# Mutating a nanobody against Hafnia type-1A pilin

The target is type-1A pilin from Hafnia: MSLNKSVLCLALSLAAFSQCSMAKDGTINFTGSIVESPCVVSRDTQYQDVNLGEVQSSTFVQAKDTSAFKDFNIDLEECNTTTLKNANVTFRGTSDDIDTDLLAVGGEAGAAKGVGIEITDQSGAIVSMNKASSDMSLVNGQNILYFKARYKATKVPVVSGHANAQADFQIAYK

The starting binder is a nanobody (VHH) of 114 residues: QVQLVESGGGLVQAGGSLRLSCAASGSISSLPGIGWYRQAPGKQRELVAAILSSGRTIYADSVKGRFTLSRDNAKNTVYLQMNSLKPEDTAVYYCNVPQELEYWGQGTQVTVSS

Co-folded model of the target and the binder:
Amino acid sequence: MSLNKSVLCLALSLAAFSQCSMAKDGTINFTGSIVESPCVVSRDTQYQDVNLGEVQSSTFVQAKDTSAFKDFNIDLEECNTTTLKNANVTFRGTSDDIDTDLLAVGGEAGAAKGVGIEITDQSGAIVSMNKASSDMSLVNGQNILYFKARYKATKVPVVSGHANAQADFQIAYK
Amino acid sequence: QVQLVESGGGLVQAGGSLRLSCAASGSISSLPGIGWYRQAPGKQRELVAAILSSGRTIYADSVKGRFTLSRDNAKNTVYLQMNSLKPEDTAVYYCNVPQELEYWGQGTQVTVSS
């Protein structure tokens, strides 16, 4: 019984010393990182509207019919190409239910049905939603990443209505 | 496989003007755009100005207000009008298609004397 009391007092004393780290009253952890982006996305293209225009539903006679292309760009500034000389772009958003390469439009009452938005690079190669584009060469300083967009029918007849969509983009440097 | 050929360079006094030409072997209306790039001695190549298929133009800050792009689709040629030239504009000037920058022509030398 006394041995157990002595061990208990000694254990409490050791616990008190352990919690009494008398070199300090507390700890604050600072976390974060310093990163260097190879380029800066221009403000004018970081947040942009692309007007695909008004397209007659009669344009779409069969699936995979398309509207005319509209051009848009992502402009890069202050690029440092000493080590990383290429970029690719991923457009992130909701894919069309029928053609998952396309950006879904609508989802609201009165939205158009049977179309999605196709994004391509400058050569006309499809840039599928949520997948990286082909690599594009960069120069030091300013660069222009060129894309095209259009409506593409997934099912006919196309139901007229608002055909709006939103996508985010992410740039990978290599 | 459109080939681009630069011309119109030369020696000019500061404050002078030059007009560079970028002649294409095929239709420029089928290209996404044409950009002018330059490389000064000891420096990396940089974009000077570009004209996109939409007609939109982009200029480096160092040349805004002094350089003007124009396009003649019938002649398949893009022009860079360079006014108020400065010694720091001395470089070899190249034209190319933006984001297809693996291959470069001979360029055209522009030399601006003070």

Numbering is sequential along each chain and follows no antibody scheme. All structures and changes in binding described here are predictions, not measurements.

The site spans strands bearing target D71, D75, I144, Y146 and K148, and loops bearing target Q122, S123 and D135 through N140. At the start, the binder's CDR1 loop rests on target Q122 and Y146. CDR2 reaches target D71, D75, I144 and Y146, while CDR3 lies against target Q122, M136, I144 and Y146. The framework also takes part, notably around target V139.

## Variant 1

The mutations are P to S at position 32, Q to N at 99 and L to M at 101. Their predicted consequence for complex formation is little or no difference.

Binder S32 keeps the proline's partners, N99 adds a hydrogen bond to target Q122, and M101 settles against target S137, L138 and V139. Binder P98, however, leaves target I144. New contacts need not add up to a gain, and the starting sequence remains the working design.

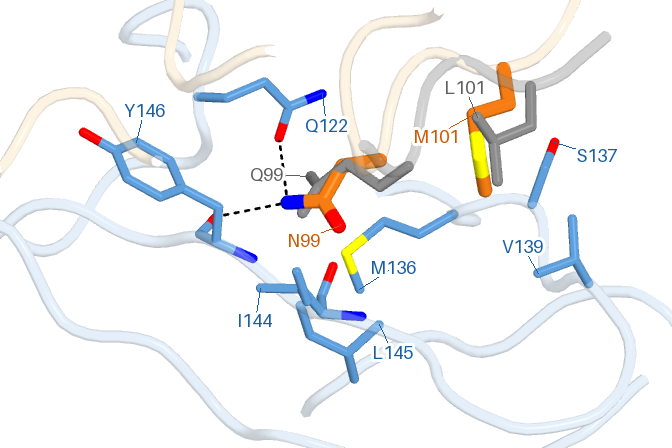
Q to N at 99 and L to M at 101, with old side chains gray, new ones orange and target residues, including Q122 and S137, blue. Each close-up shows one of several predicted models, with close polar atoms joined by dashes; the text goes by what most predictions agree on, which may be fewer bonds.

## Variant 2

L to S at position 101 is a probable impairment of modelled binding.

Binder L101 only grazes target S137, V139 and N143, yet with serine the binder cannot be placed reliably. Such light contacts do not explain the loss, though a nonpolar side chain may help shape CDR3. The leucine stays.

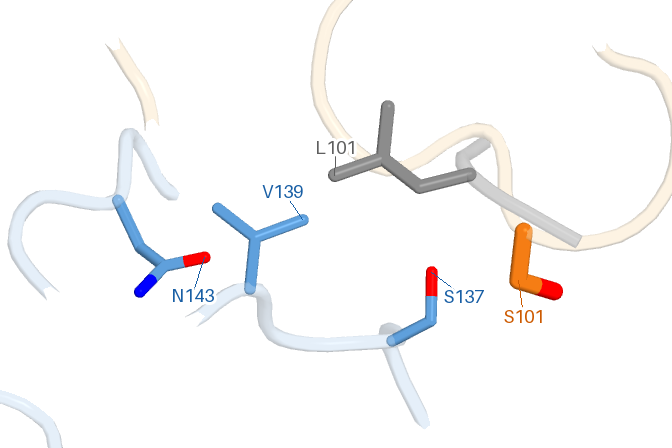
L to S at 101, beside target S137, V139 and N143.

## Variant 3

With S to N at position 53 and P to Q at 98, the variant is predicted to bind worse than the working design.

Binder S53 hydrogen-bonds to target D71 and Y146, and binder P98 rests on target I144. No dependable complex emerges once they are replaced. Altered hydrogen-bond geometry or a looser CDR3 could be responsible, and neither mutation is kept.

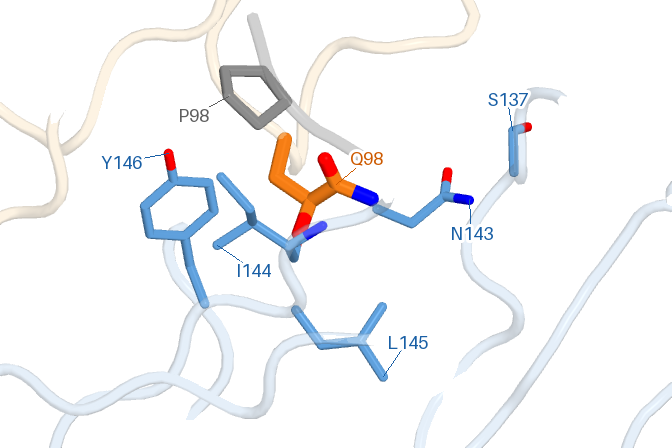
P to Q at 98, near target I144 and Y146.

## Variant 4

I to F at position 58 and L to V at 101 make no clear difference to predicted complex formation.

The larger binder F58 keeps target I144 and also reaches Q142, while V101 lies against target S137, L138 and V139. Binder P98 again loses target I144, perhaps offsetting the added packing. The working design is unchanged.

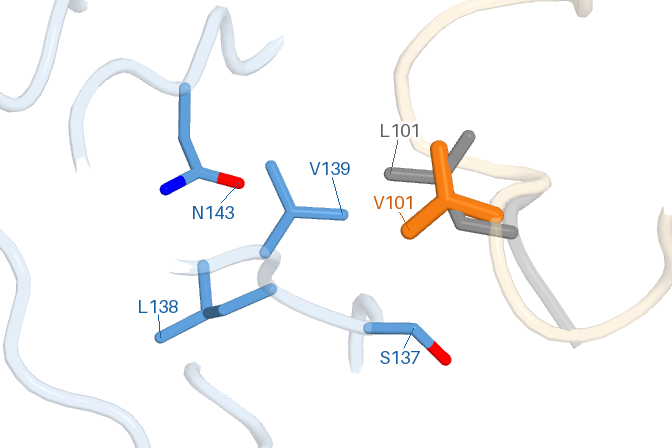
L to V at 101, beside target S137, L138 and V139.

## Variant 5

Q to D at position 99 with E to T at 102 is computed to be a probable wash.

Binder D99 retains target M136 but gives up Q122 and Y146, and T102, like the glutamate, only brushes target S137. Among other shifts, binder R56 loses its salt bridge to target D75, while binder S54 gains a hydrogen bond to target D71. These exchanges may cancel, and neither mutation is carried forward.

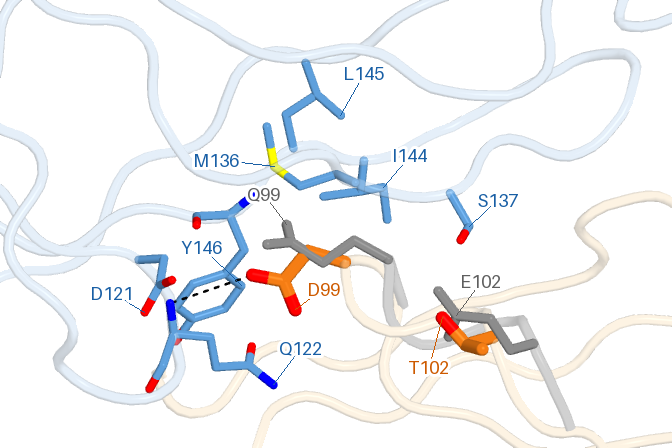
Q to D at 99 and E to T at 102, with target Q122, M136, S137 and Y146.

## Variant 6

The variant with P to M at position 32 and L to S at 101 is expected to bind worse than the working design.

Binder P32 normally lies on target Q122 and Y146, but this complex is too uncertain to show what methionine does there. The serine is unfavorable by itself, so the methionine cannot be judged. Both are dropped.

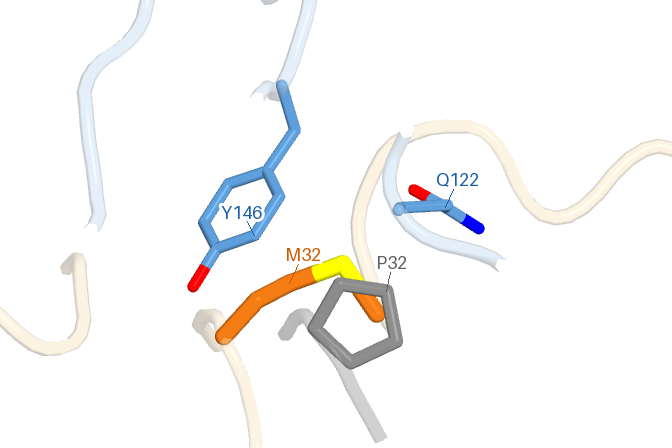
P to M at 32, facing target Q122 and Y146.

## Variant 7

The mutations are P to N at position 32, L to D at 52 and R to H at 56. The predicted consequence for complex formation is a gain.

Binder N32 adds target K148 to the proline's partners. Binder residues 52 and 98 move from target I144 to Y146, and H56 gives up the salt bridge to target D75 without finding a stable replacement. Binder D52 also sits near target D71, a like charge.

The contacts explain this gain poorly, although packing around target Y146 may outweigh the electrostatic costs. All three mutations enter the working design, with no way to credit one alone.

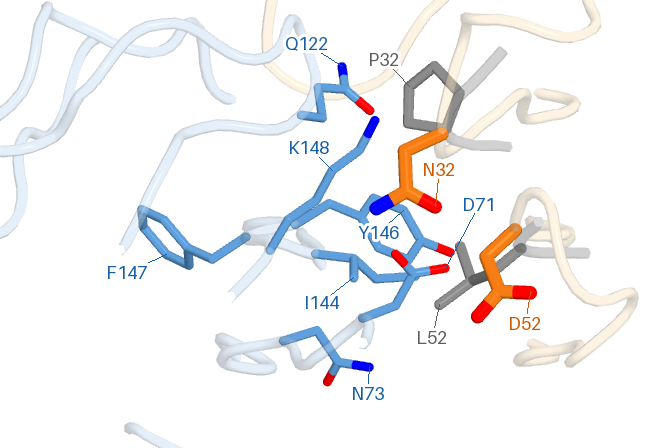
P to N at 32 and L to D at 52, with target D71, Q122, Y146 and K148.

## Variant 8

D to I at position 52, Q to D at 99 and L to V at 101 are predicted to impair binding severely.

They replace binder D52, which lies on target Y146, Q99, which hydrogen-bonds to that tyrosine's backbone, and L101, which touches target S137. No trustworthy arrangement results. The latter two mutations are tolerated in earlier variants, which casts suspicion on the isoleucine, but the background differs. None is kept.

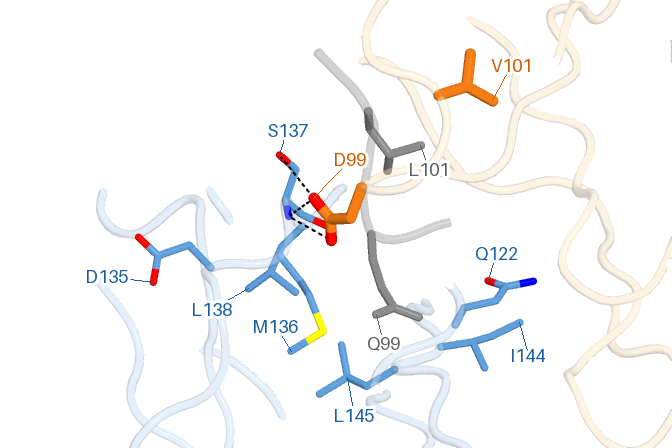
Q to D at 99 and L to V at 101, near target M136, S137 and L138.

## Variant 9

With Q to P at position 99 and E to F at 100, the variant is predicted to bind better than the working design.

Binder P99 releases target Q122 and Y146 but keeps M136, L145 and a backbone-to-backbone hydrogen bond with S137. Where binder E100 hardly reaches the target, F100 lies across target D121, Q122 and S123. A flat ring can cover a polar loop, and it brings no negative charge toward target D121. Either mutation may contribute, and both are carried forward.

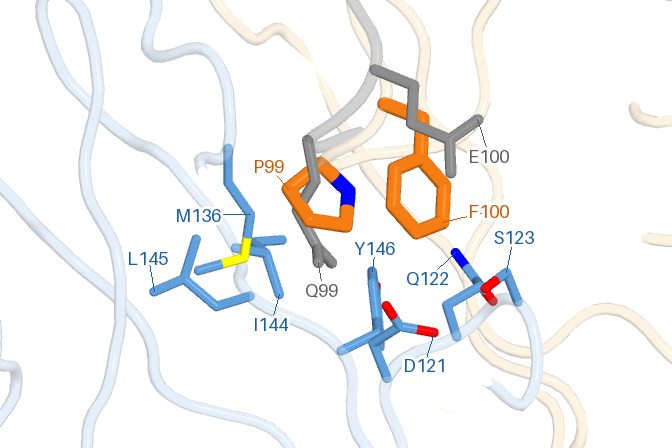
Q to P at 99 and E to F at 100, with target D121, Q122, S123 and M136.

## Variant 10

P to L at position 99 and F to E at 100 bring a large loss in predicted complex formation.

The binder no longer has a well-defined placement. Glutamate removes the ring lying on target D121 through S123, and leucine may fit poorly beside target M136, but the effects cannot be separated. The working design stands.

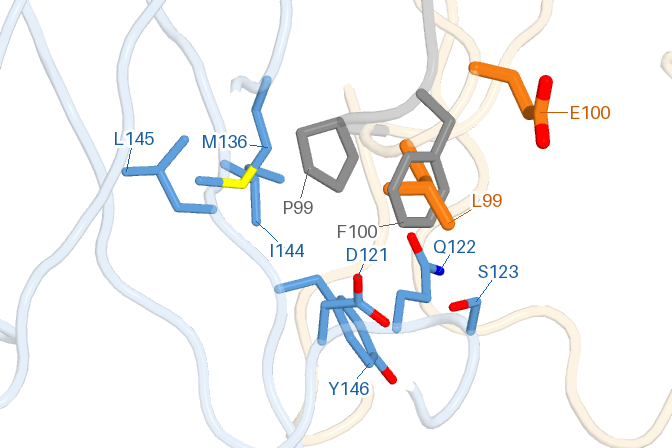
P to L at 99 and F to E at 100, near target Q122, S123 and M136.

## Variant 11

F to R at position 100 is a probable impairment of modelled binding.

Arginine might seem a natural partner for target D121, but binder R100 leaves that loop and only skims target S137. Binder L101 and E102 gain hydrogen bonds to target S137, while binder G33 loses its backbone bond to target Q122. This single mutation suggests that the ring's packing matters, and F100 stays.

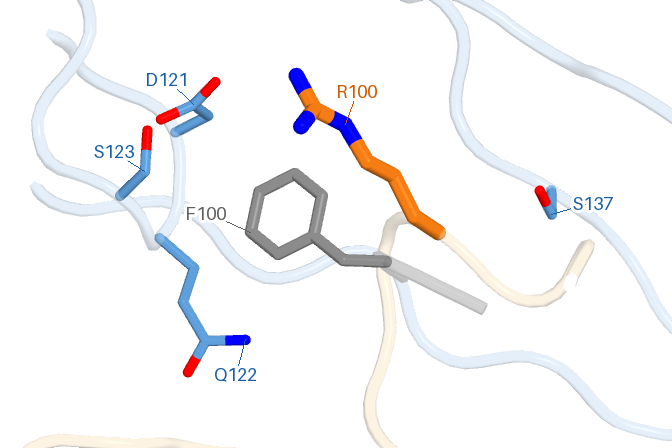
F to R at 100, with target D121, Q122, S123 and S137.

## Variant 12

The variant with N to R at position 32 is expected to bind far worse than the working design.

Binder N32 by now lies against target D71 and Y146, its backbone hydrogen-bonded to target Q122. Arginine yields no reliable complex. Its length, or its charge near target K148, may be the difficulty, and it is rejected.

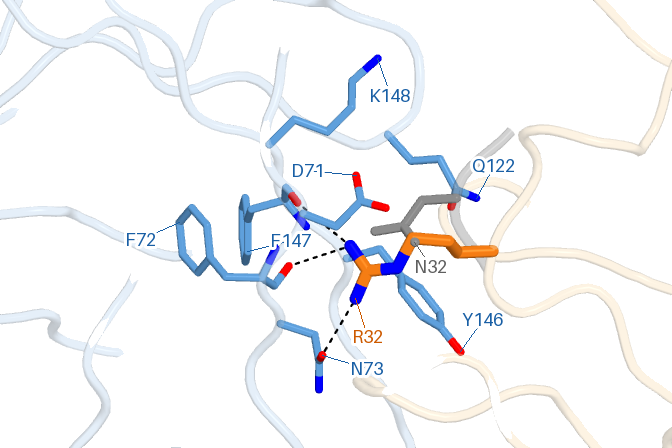
N to R at 32, among target D71, Q122, Y146 and K148.

## Variant 13

For N to L at position 32, the predicted consequence for complex formation is a gain.

Binder L32 rests on target Q122 instead of D71 and Y146. The backbone of binder L31 now hydrogen-bonds to target K148, and binder D52 regains target Y146. A medium-sized nonpolar side chain may help its neighbors settle, and L32 joins the working design.

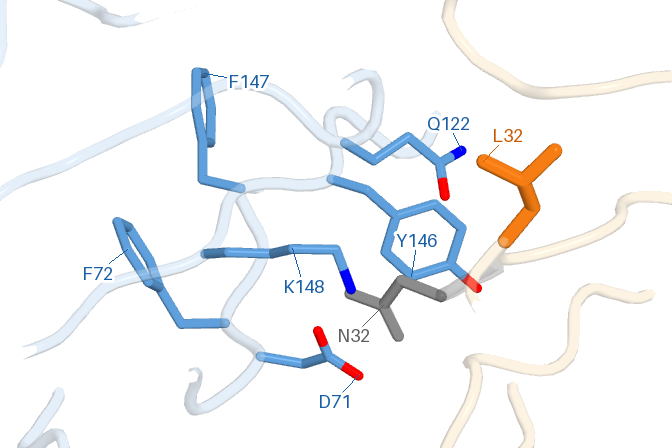
N to L at 32, with target Q122, Y146 and K148.

## Variant 14

P to I at position 99 is computed to be a severe impairment.

Binder I99 keeps target M136 and reaches D121, but loses L145 and the backbone pairing with S137. Binder L31 and P98 also lose their backbone bonds to target K148 and Q122, respectively, although binder L32 packs more widely. Isoleucine branches close to the main chain and plausibly pushes CDR3 out of register. It is not kept.

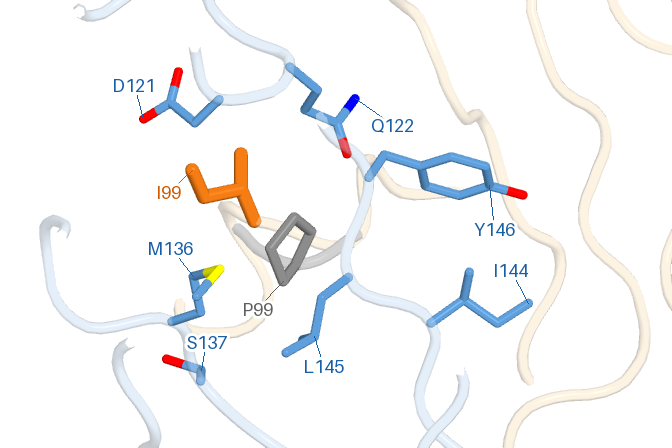
P to I at 99, near target D121, M136, S137 and L145.

## Variant 15

Next to the working design, the variant with P to G at position 99 is predicted to bind better.

Binder G99 gives up packing against target M136 and L145, but keeps the backbone pairing with target S137. The backbones of binder G99 and L101 form further hydrogen bonds to that serine. In CDR2, S53 gains a bond to target K148, and S54 to target D71. Having no side chain probably lets the main chain fit more closely, and G99 is carried forward.

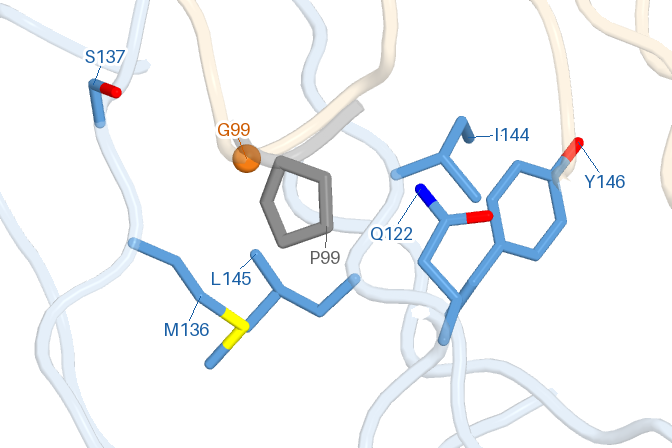
P to G at 99, beside target M136, S137 and L145.

## Variant 16

G to N at position 99 and L to A at 101 cause a large loss in predicted complex formation.

Binder N99 looks well connected: it touches target M136 and L145 and hydrogen-bonds to the target backbone at S137, I144 and Y146. Binder A101, however, loses the leucine's packing on target S137 and L138 and its backbone bond to S137. Added bulk at 99, lost bulk at 101 or both may be responsible. Neither is kept.

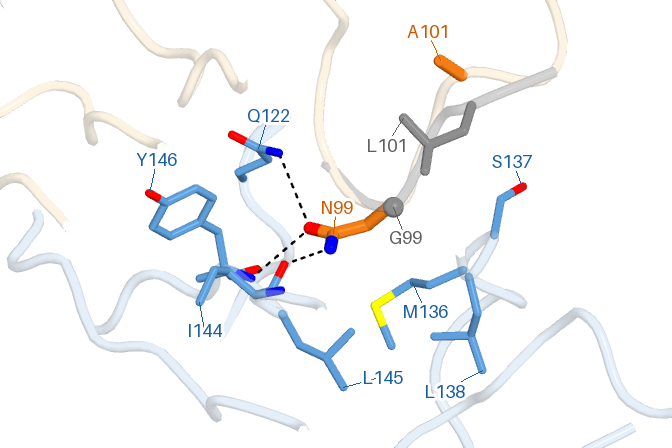
G to N at 99 and L to A at 101, with target M136, S137, L138 and Y146.

## Variant 17

A to Q at position 50 is predicted to impair binding severely.

Binder A50 makes only glancing contact with target I144 and Y146, and glutamine leaves the complex unresolved. The likeliest reading is that a longer, polar side chain has no room beside these target residues. The alanine stays.

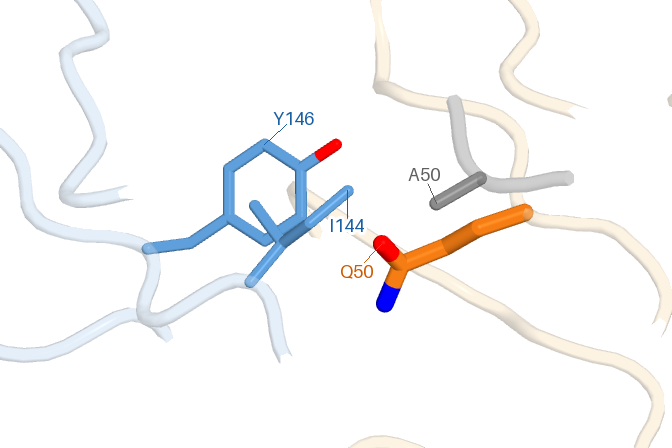
A to Q at 50, facing target I144 and Y146.

## The final design

The best design overall is variant 15: QVQLVESGGGLVQAGGSLRLSCAASGSISSLLGIGWYRQAPGKQRELVAAIDSSGHTIYADSVKGRFTLSRDNAKNTVYLQMNSLKPEDTAVYYCNVPGFLEYWGQGTQVTVSS

Relative to the start, it carries P to L at position 32, L to D at 52, R to H at 56, Q to G at 99 and E to F at 100, and it is predicted to bind far better.

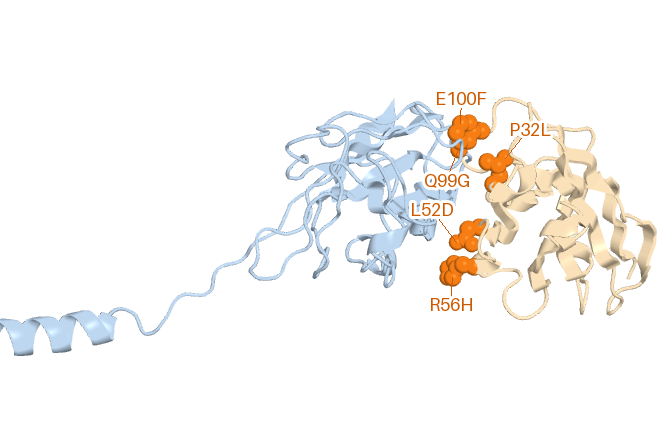
The whole final complex, with the target pale blue, the binder pale orange and side chains that differ from the start as orange spheres.

## What this target wants from a binder

The predictions favor a CDR3 whose backbone hydrogen-bonds to target S137 and Q122. Glycine does best at binder position 99, followed in the chain by phenylalanine at 100, against target S123, and leucine at 101, against target S137 and L138. In CDR1, they favor leucine at 32 on target Q122, with the neighboring backbone bonded to target Q122 and K148.

In CDR2, the modelled interface uses a small residue at 50, serines at 53 and 54 bonded to target D71, and aspartate at 52 against target Y146. Binder D52 and H56 are favored only as part of a group, and the salt bridge to target D75 appears dispensable. Hydrophobic packing completes the interface, with binder Y37 and W104 on target V139, binder L47 and I58 on target I144, and binder P98 on target Y146.

The predictions disfavor arginine at binder positions 32 and 100, isoleucine at 99, glutamine at 50 and serine at 101. Overall, they appear to reward a close backbone fit more than extra side-chain contacts.